# Reading an Exposed Strand: Nanobody Contacts on an SHSP Domain

## The chemical problem

How does a binder grip a surface that offers bare backbone, greasy side chains and charges of both signs, all close together? The target here, an SHSP domain-containing protein from Pyrodictiaceae, poses that problem. The binder is a nanobody. Every structure and outcome below is computed, and none has been measured in an assay.

Target sequence: MSVYEDIRRRLERLRERIVREIDQAFSEMEEVMRLSWSPDGSIQPLYTMYEYPDRYIVLVDLAAADTSSLEVKATETRLVIEARLEREVSFSDLYGTSLGRSVTFRHYRHELPLPPDADPSAISVRVRPNKIVEIIIPKRRQ

Starting nanobody sequence: QVQLVESGGGLVQPGRSLRLSCAASGYLLRYSYTAWYRQAPGKQRELVASINNNGDINYADSVKGRFTISRDNGKNTVYLQMNSLKPEDTAVYYCNVVGTDYWGQGTQVTVSS

Co-folded model of the target and the binder:
């Protein structure tokens, strides 16, 4: 009886843990979808900005993009990056669900603010291996 | 990796024309601040012409009206059309992505009679 109860309690804890892990995974997927997706079929790429004494460097991960479609526009306050995906990706294929089957992702798009000391008229764009796009933005001279 | 290759230099008589090319790999010159520099023997390297990511162009005073910088985005190439060449234009011409250590090997332009 006590051994049977120990097994039963252990199975119940395992079930609870599996349910929590499933809920957490679903929440993480919802967070990714919410942060990445927009109604016009665009997704936000992963990016990081590094600051150096004389410049900023932005690295953008455009995995699965057609790099020949890359567009970069810099204004005084914003940097805009766009690129088409090599093929459309459906929401249902991405998340393994029938929910949102008509929702597709066609391109990357992201706008990021530029620091006030960035010079948007002097940028350089390099396409690195594995479709990492490097954008160098010099600081204005003082 | 990043590579800049200048070509189109040569020996020409005064008053003639040359077109230099800078072909790039790695950098997208359409979106990159690019410049032509030149260095004559015994002199410091000097800016000749530049074109930025917005298409804004700048020329050294000594070449204004004679030289034209342009960009062919389809070929990822920047050109320097040099008209009415003078002996003082004799130099090695380099292209550079401004603010980087990426330089081409240079192309020799010699203007003499």
């Amino acid at each position: 009886m006590s051994v049977y109860e120990d097994i039963r309690r252990r199975l119940e804890r395992l079930r609870e843990r599996i349910v929590r892990e499933i809920d957490q995974a679903f929440s993480e997927m919802e967070e990714v979808m919410r942060l990445s997706w927009s109604p016009d079929g665009s997704i936000q790429p992963l990016y990081t900005m590094y600051e150096y004494p004389d410049r900023y460097i932005v690295l953008v991960d455009l995995a699965a993009a057609d790099t020949s479609s890359l567009e970069v526009k810099a204004t005084e306050t914003r940097l805009v990056i766009e690129a088409r995906l090599e093929r459309e990706v459906s929401f249902s294929d991405l998340y393994g669900t029938s929910l949102g089957r008509s929702v597709t992702f066609r391109h990357y798009r992201h706008e990021l603010p530029l620091p006030p000391d960035a010079d948007p008229s002097a940028i350089s764009v390099r396409v690195r291996p594995n479709k990492i796009v490097e954008i160098i933005i010099p600081k204005r001279r003082q | 990796q990043v590579q800049l290759v200048e070509s189109g230099g040569g020996l020409v008589q005064p008053g003639r024309s040359l077109r230099l090319s800078c072909a790039a790999s790695g950098y997208l010159l359409r979106y990159s601040y690019t410049a032509w520099y030149r260095q004559a023997p015994g002199k410091q390297r000097e800016l000749v012409a530049s074109i930025n990511n917005n298409g804004d162009i700048n020329y050294a005073d000594s070449v204004k009206g004679r030289f034209t910088i342009s960009r062919d985005n389809g070929k990822n190439t920047v050109y320097l059309q040099m008209n009415s060449l003078k002996p003082e234009d004799t130099a090695v011409y380099y292209c550079n992505v401004v603010g980087t250590d990426y330089w081409g090997q240079g192309t020799q332009v010699t203007v003499s009679s």

The site centers on the target's strand Ser124 to Val127, with the loop Pro120 to Ile123 on one side and the stretch Thr67 to Val72 nearby. In the starting model, CDR1 does most of the work. Binder Gly26, Leu28 and Tyr33 pair backbone to backbone with target Val127, Val125 and Ile123. CDR2 adds binder Asn52 and Asn53 at the target's loop, and CDR3 adds a hydrogen bond from binder Tyr102 to target Arg126. This design is the first incumbent.

## 1. Mutant V98L

This CDR3 swap is expected to hurt, and the incumbent stays. Binder Val98 only skims target Ser124. Leu98 gains a backbone hydrogen bond to that same residue, so the contacts do not explain the loss.

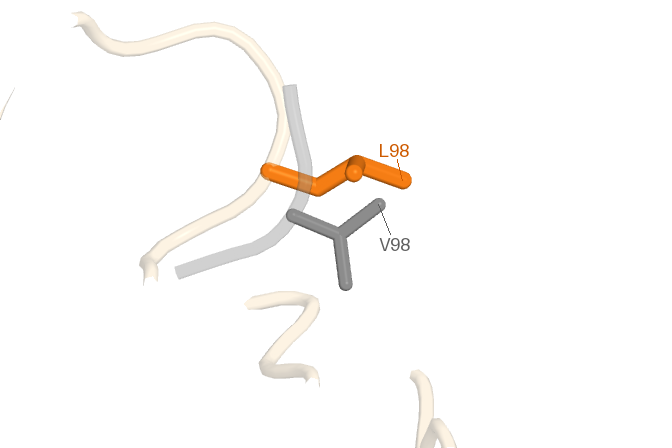
Close-up of V98L, with the old side chain in gray and the new one in orange; target residues would be blue, but none is close enough to be drawn. The close-ups each come from a single predicted structure, whose polar contacts are dashed; some don't hold up in repeat predictions, and the text doesn't count them.

## 2. Mutant Y33G

The model finds this CDR1 swap far less likely to bind, so the incumbent is kept. Binder Tyr33 rests against target Ala122 and pairs through its backbone with target Ile123. With Gly33, the model no longer settles on a reliable placement. A likely reason is that glycine has no side chain to cover Ala122.

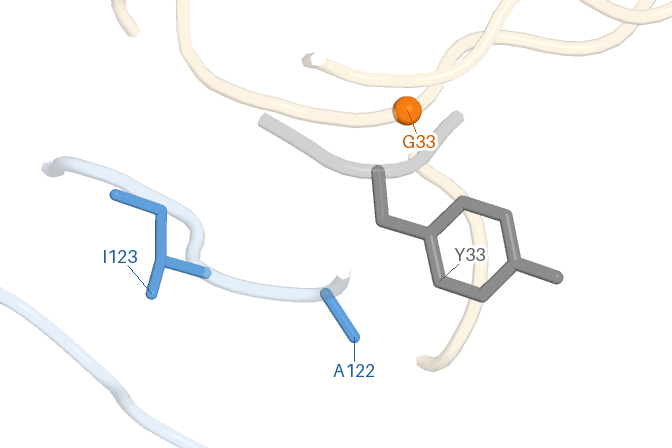
Close-up of Y33G near target Ala122 and Ile123.

## 3. Mutant Y31F

Here a CDR1 tyrosine loses its hydroxyl, and the swap is computed to be favorable; the mutant becomes the incumbent. Binder Tyr31 hydrogen-bonds to the backbone of target Leu70 and lies against target Glu71, Val72 and Val125. Phe31 gives up that hydrogen bond but keeps the other contacts and now packs against Leu70 too. Perhaps a less polar side chain suits these largely nonpolar neighbors better.

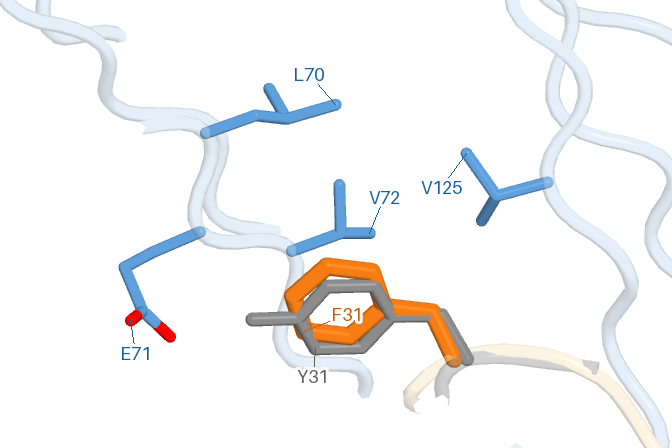
Close-up of Y31F near target Leu70, Glu71, Val72 and Val125.

## 4. Mutant R30Y

Replacing this CDR1 arginine is expected to hurt badly, and the Phe31 design remains the incumbent. Binder Arg30 forms a salt bridge with target Glu71. Tyr30 carries no positive charge to answer that acid, which probably matters, and the model yields no dependable pose.

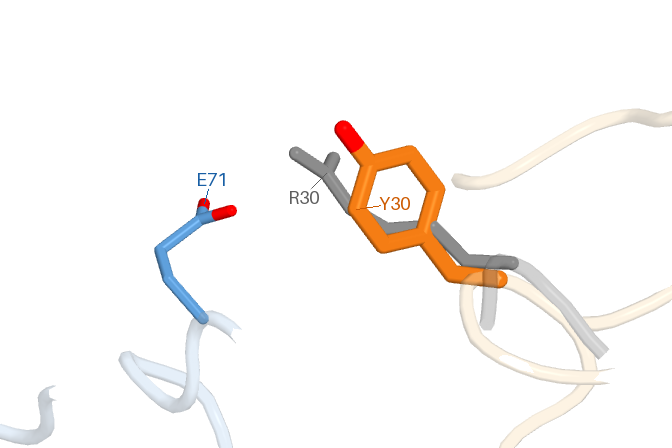
Close-up of R30Y, laid onto the earlier design's pose, near target Glu71.

## 5. Mutant N52L

By the model, this CDR2 swap is much less likely to bind; the incumbent holds. The side chain of binder Asn52 hydrogen-bonds to the backbone of target Ser121 and packs against that residue. Leucine's side chain cannot hydrogen-bond, a plausible cause of the failure to find a convincing pose.

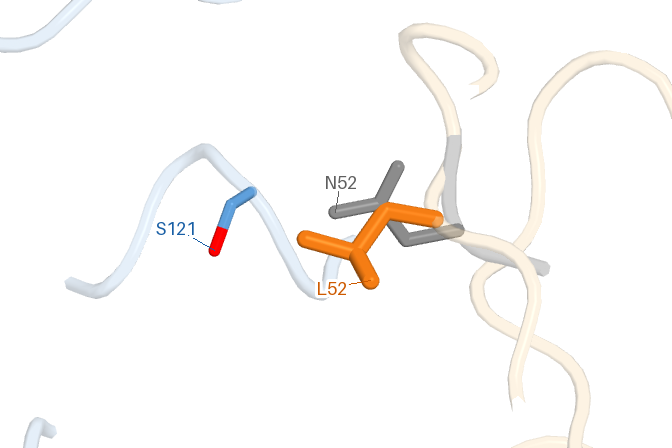
Close-up of N52L near target Ser121.

## 6. Mutant G26L

Adding a side chain at this CDR1 glycine is computed to be strongly unfavorable, so nothing is carried forward. Binder Gly26 pairs backbone to backbone with target Val127. With Leu26 the predicted placement becomes unreliable, possibly because the added bulk crowds a spot where the two backbones lie close.

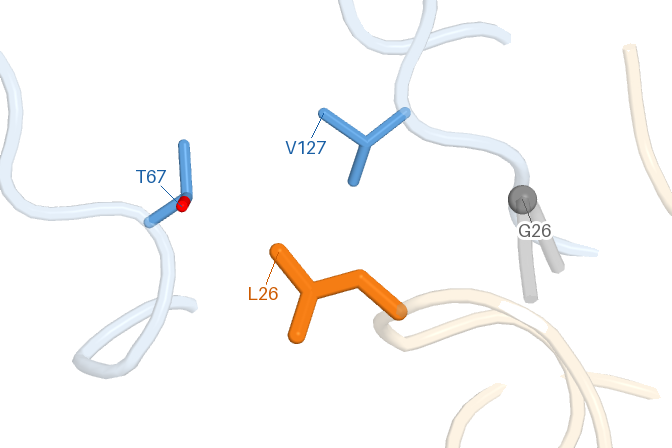
Close-up of G26L, laid onto the earlier design's pose, near target Thr67 and Val127.

## 7. Mutant F31I

Returning to position 31, this swap is expected to hurt severely, and the incumbent keeps Phe31. That binder ring packs against target Leu70, Glu71, Val72 and Val125; with Ile31 the model cannot place the binder with confidence. Isoleucine is nonpolar too, so polarity is not the answer. Its different shape may be.

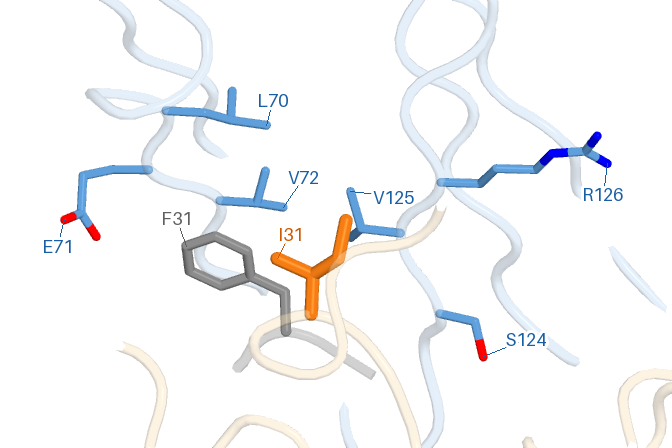
Close-up of F31I, laid onto the earlier design's pose, near target Leu70, Glu71, Val72, Ser124, Val125 and Arg126.

## 8. Mutant Y27L

This CDR1 mutant is far less likely to bind, by the model, and the incumbent is unchanged. Binder Tyr27 lies across target Ser124, Val125 and Arg126. Leu27 stays largely nonpolar but lacks the flat aromatic ring, which may be what this surface needs. No trustworthy pose emerges.

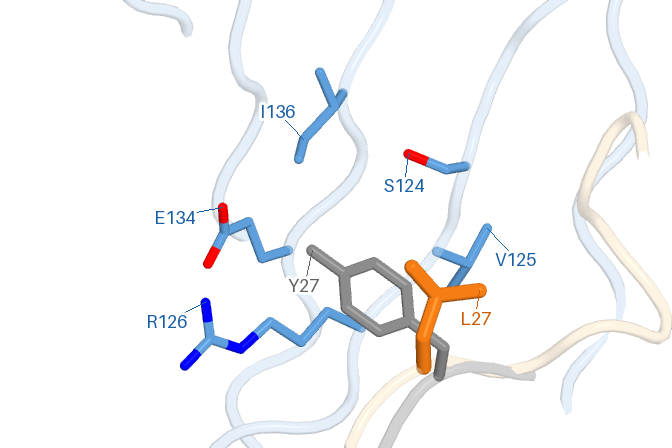
Close-up of Y27L near target Ser124, Val125, Arg126, Glu134 and Ile136.

## 9. Mutant S32E

Putting an acid at this CDR1 serine is computed to be very unfavorable; the incumbent stands. Binder Ser32 sits against target Ser124, and its side chain hydrogen-bonds to the backbone of target Val125. Glu32 is larger and negatively charged, so it may not fit where the small serine does. The model loses its grip on the pose.

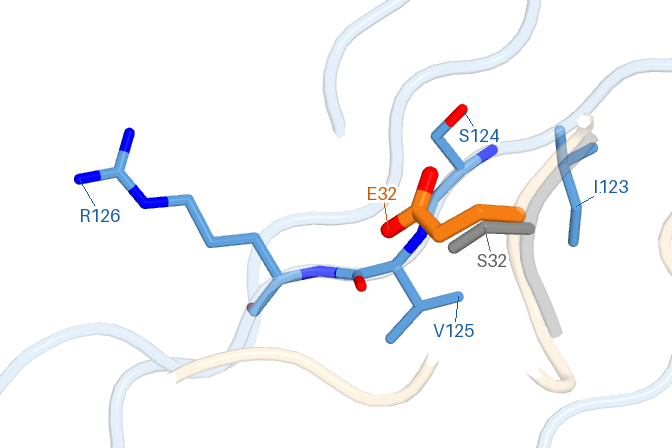
Close-up of S32E, laid onto the earlier design's pose, near target Ile123, Ser124, Val125 and Arg126.

## 10. Mutant F31W

A bigger aromatic at position 31 is expected to hurt by a wide margin, and Phe31 stays in the incumbent. The phenylalanine touches target Leu70, Glu71, Val72 and Val125, whereas Trp31 leaves the model without a credible arrangement. Tryptophan's extra size is the simplest suspect.

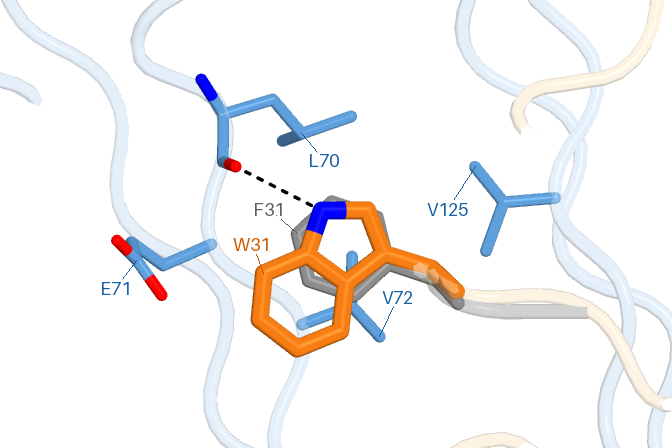
Close-up of F31W near target Leu70, Glu71, Val72 and Val125.

## 11. Mutant F31L

With leucine at position 31, the design is more likely to bind, by the model, and it becomes the incumbent. Binder Leu31 keeps its packing on target Leu70 and Val125 but drops the contacts with target Glu71 and Val72. Meanwhile, the side chain of binder Arg30 gains a hydrogen bond to the backbone of target Ser68. That gain may offset the smaller contact area at position 31, though the model does not prove it.

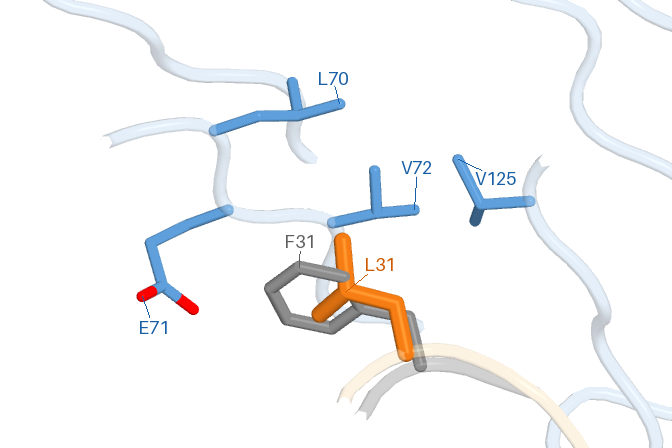
Close-up of F31L near target Leu70, Glu71, Val72 and Val125.

## 12. Mutant Y27F

Removing only the hydroxyl from binder Tyr27 is computed to be favorable, and this mutant takes over as the incumbent. Both Tyr27 and Phe27 pack against target Ser124, Val125, Arg126 and Ile136. The ring is kept, but with identical contacts before and after, the model does not show where the gain comes from.

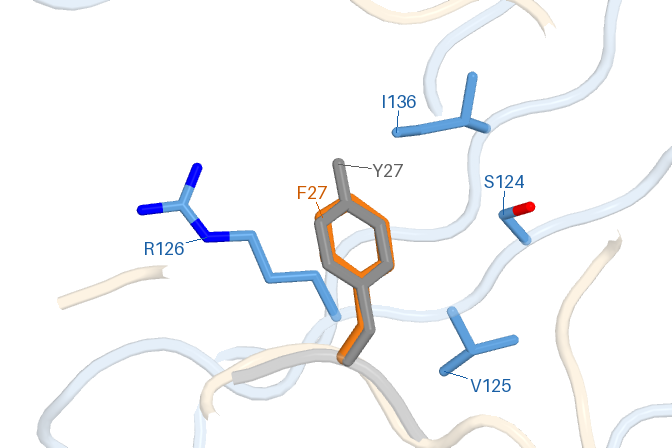
Close-up of Y27F near target Ser124, Val125, Arg126 and Ile136.

## 13. Mutant R30E

Reversing the charge at position 30 is expected to hurt greatly; the incumbent keeps Arg30. That binder side chain now hydrogen-bonds to the backbone of target Thr67, Ser68 and Leu70, besides its salt bridge with target Glu71. Glu30 would set one negative charge near another, and repulsion probably contributes to the loss of a confident placement.

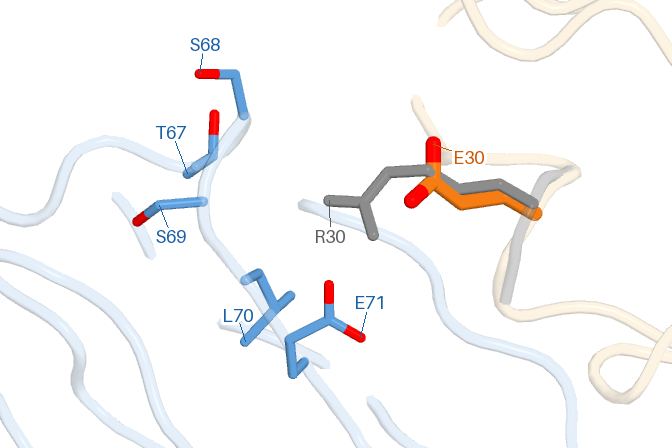
Close-up of R30E, laid onto the earlier design's pose, near target Thr67, Ser68, Ser69, Leu70 and Glu71.

## 14. Mutant N54Q

This CDR2 swap is expected to neither help nor hurt noticeably, so the incumbent is retained. Binder Asn54 makes only glancing contact with target Pro120 and Ser121. The longer Gln54 packs against Ser121, yet that extra touch brings no clear predicted benefit.

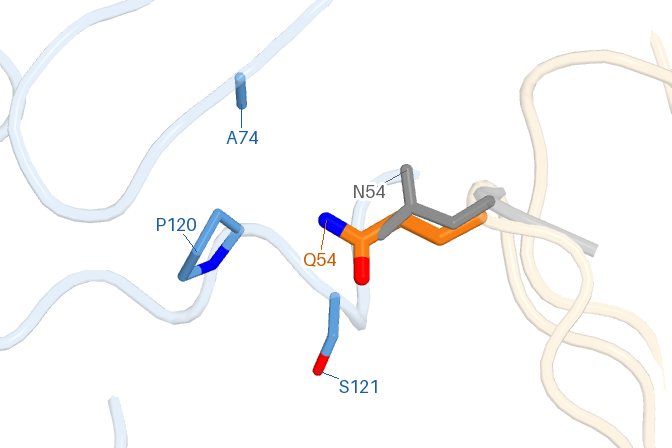
Close-up of N54Q near target Ala74, Pro120 and Ser121.

## 15. Mutant S32G

Stripping the side chain from binder Ser32 makes the design much less likely to bind, by the model, and the incumbent survives. Gly32 loses the hydrogen bond to the backbone of target Val125 and only grazes target Ile123 and Ser124. Binder Tyr33 also loses its backbone hydrogen bond to Ser124. Glycine's missing hydroxyl plausibly accounts for the first loss.

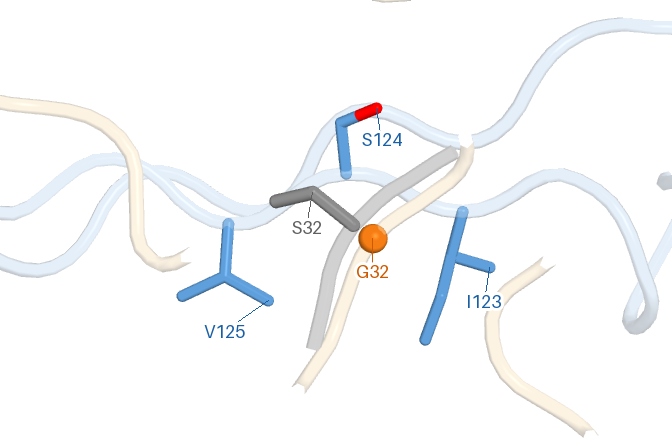
Close-up of S32G near target Ile123, Ser124 and Val125.

## The final design

The overall best is the Y27F mutant, which carries Phe27 and Leu31. The model expects it to bind far better than the start.

Final nanobody sequence: QVQLVESGGGLVQPGRSLRLSCAASGFLLRLSYTAWYRQAPGKQRELVASINNNGDINYADSVKGRFTISRDNGKNTVYLQMNSLKPEDTAVYYCNVVGTDYWGQGTQVTVSS

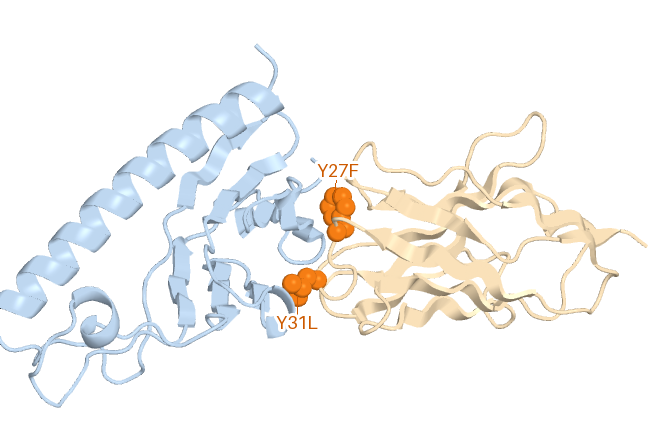
The whole final complex, with the target in pale blue, the binder in pale orange and the side chains that differ from the start as orange spheres.

## What this target wants from a binder

The predictions favor a CDR1 that runs along the target's strand Ser124 to Val127, with glycine at binder position 26 and tyrosine at 33. Position 27 wants an aromatic ring: phenylalanine is favored over tyrosine, and leucine fails. Position 31 favors leucine over phenylalanine, and phenylalanine over tyrosine. Being nonpolar is not enough there, since isoleucine and tryptophan both fail.

Position 30 calls for arginine, facing target Glu71; avoid tyrosine and, above all, an acid. Position 32 suits serine, small but able to hydrogen-bond, while glycine and glutamate both fail. In CDR2, keep a polar asparagine at position 52 for the backbone of target Ser121. Position 54 appears tolerant, at least of glutamine. Valine is preferred over leucine at position 98, for reasons the contacts leave open.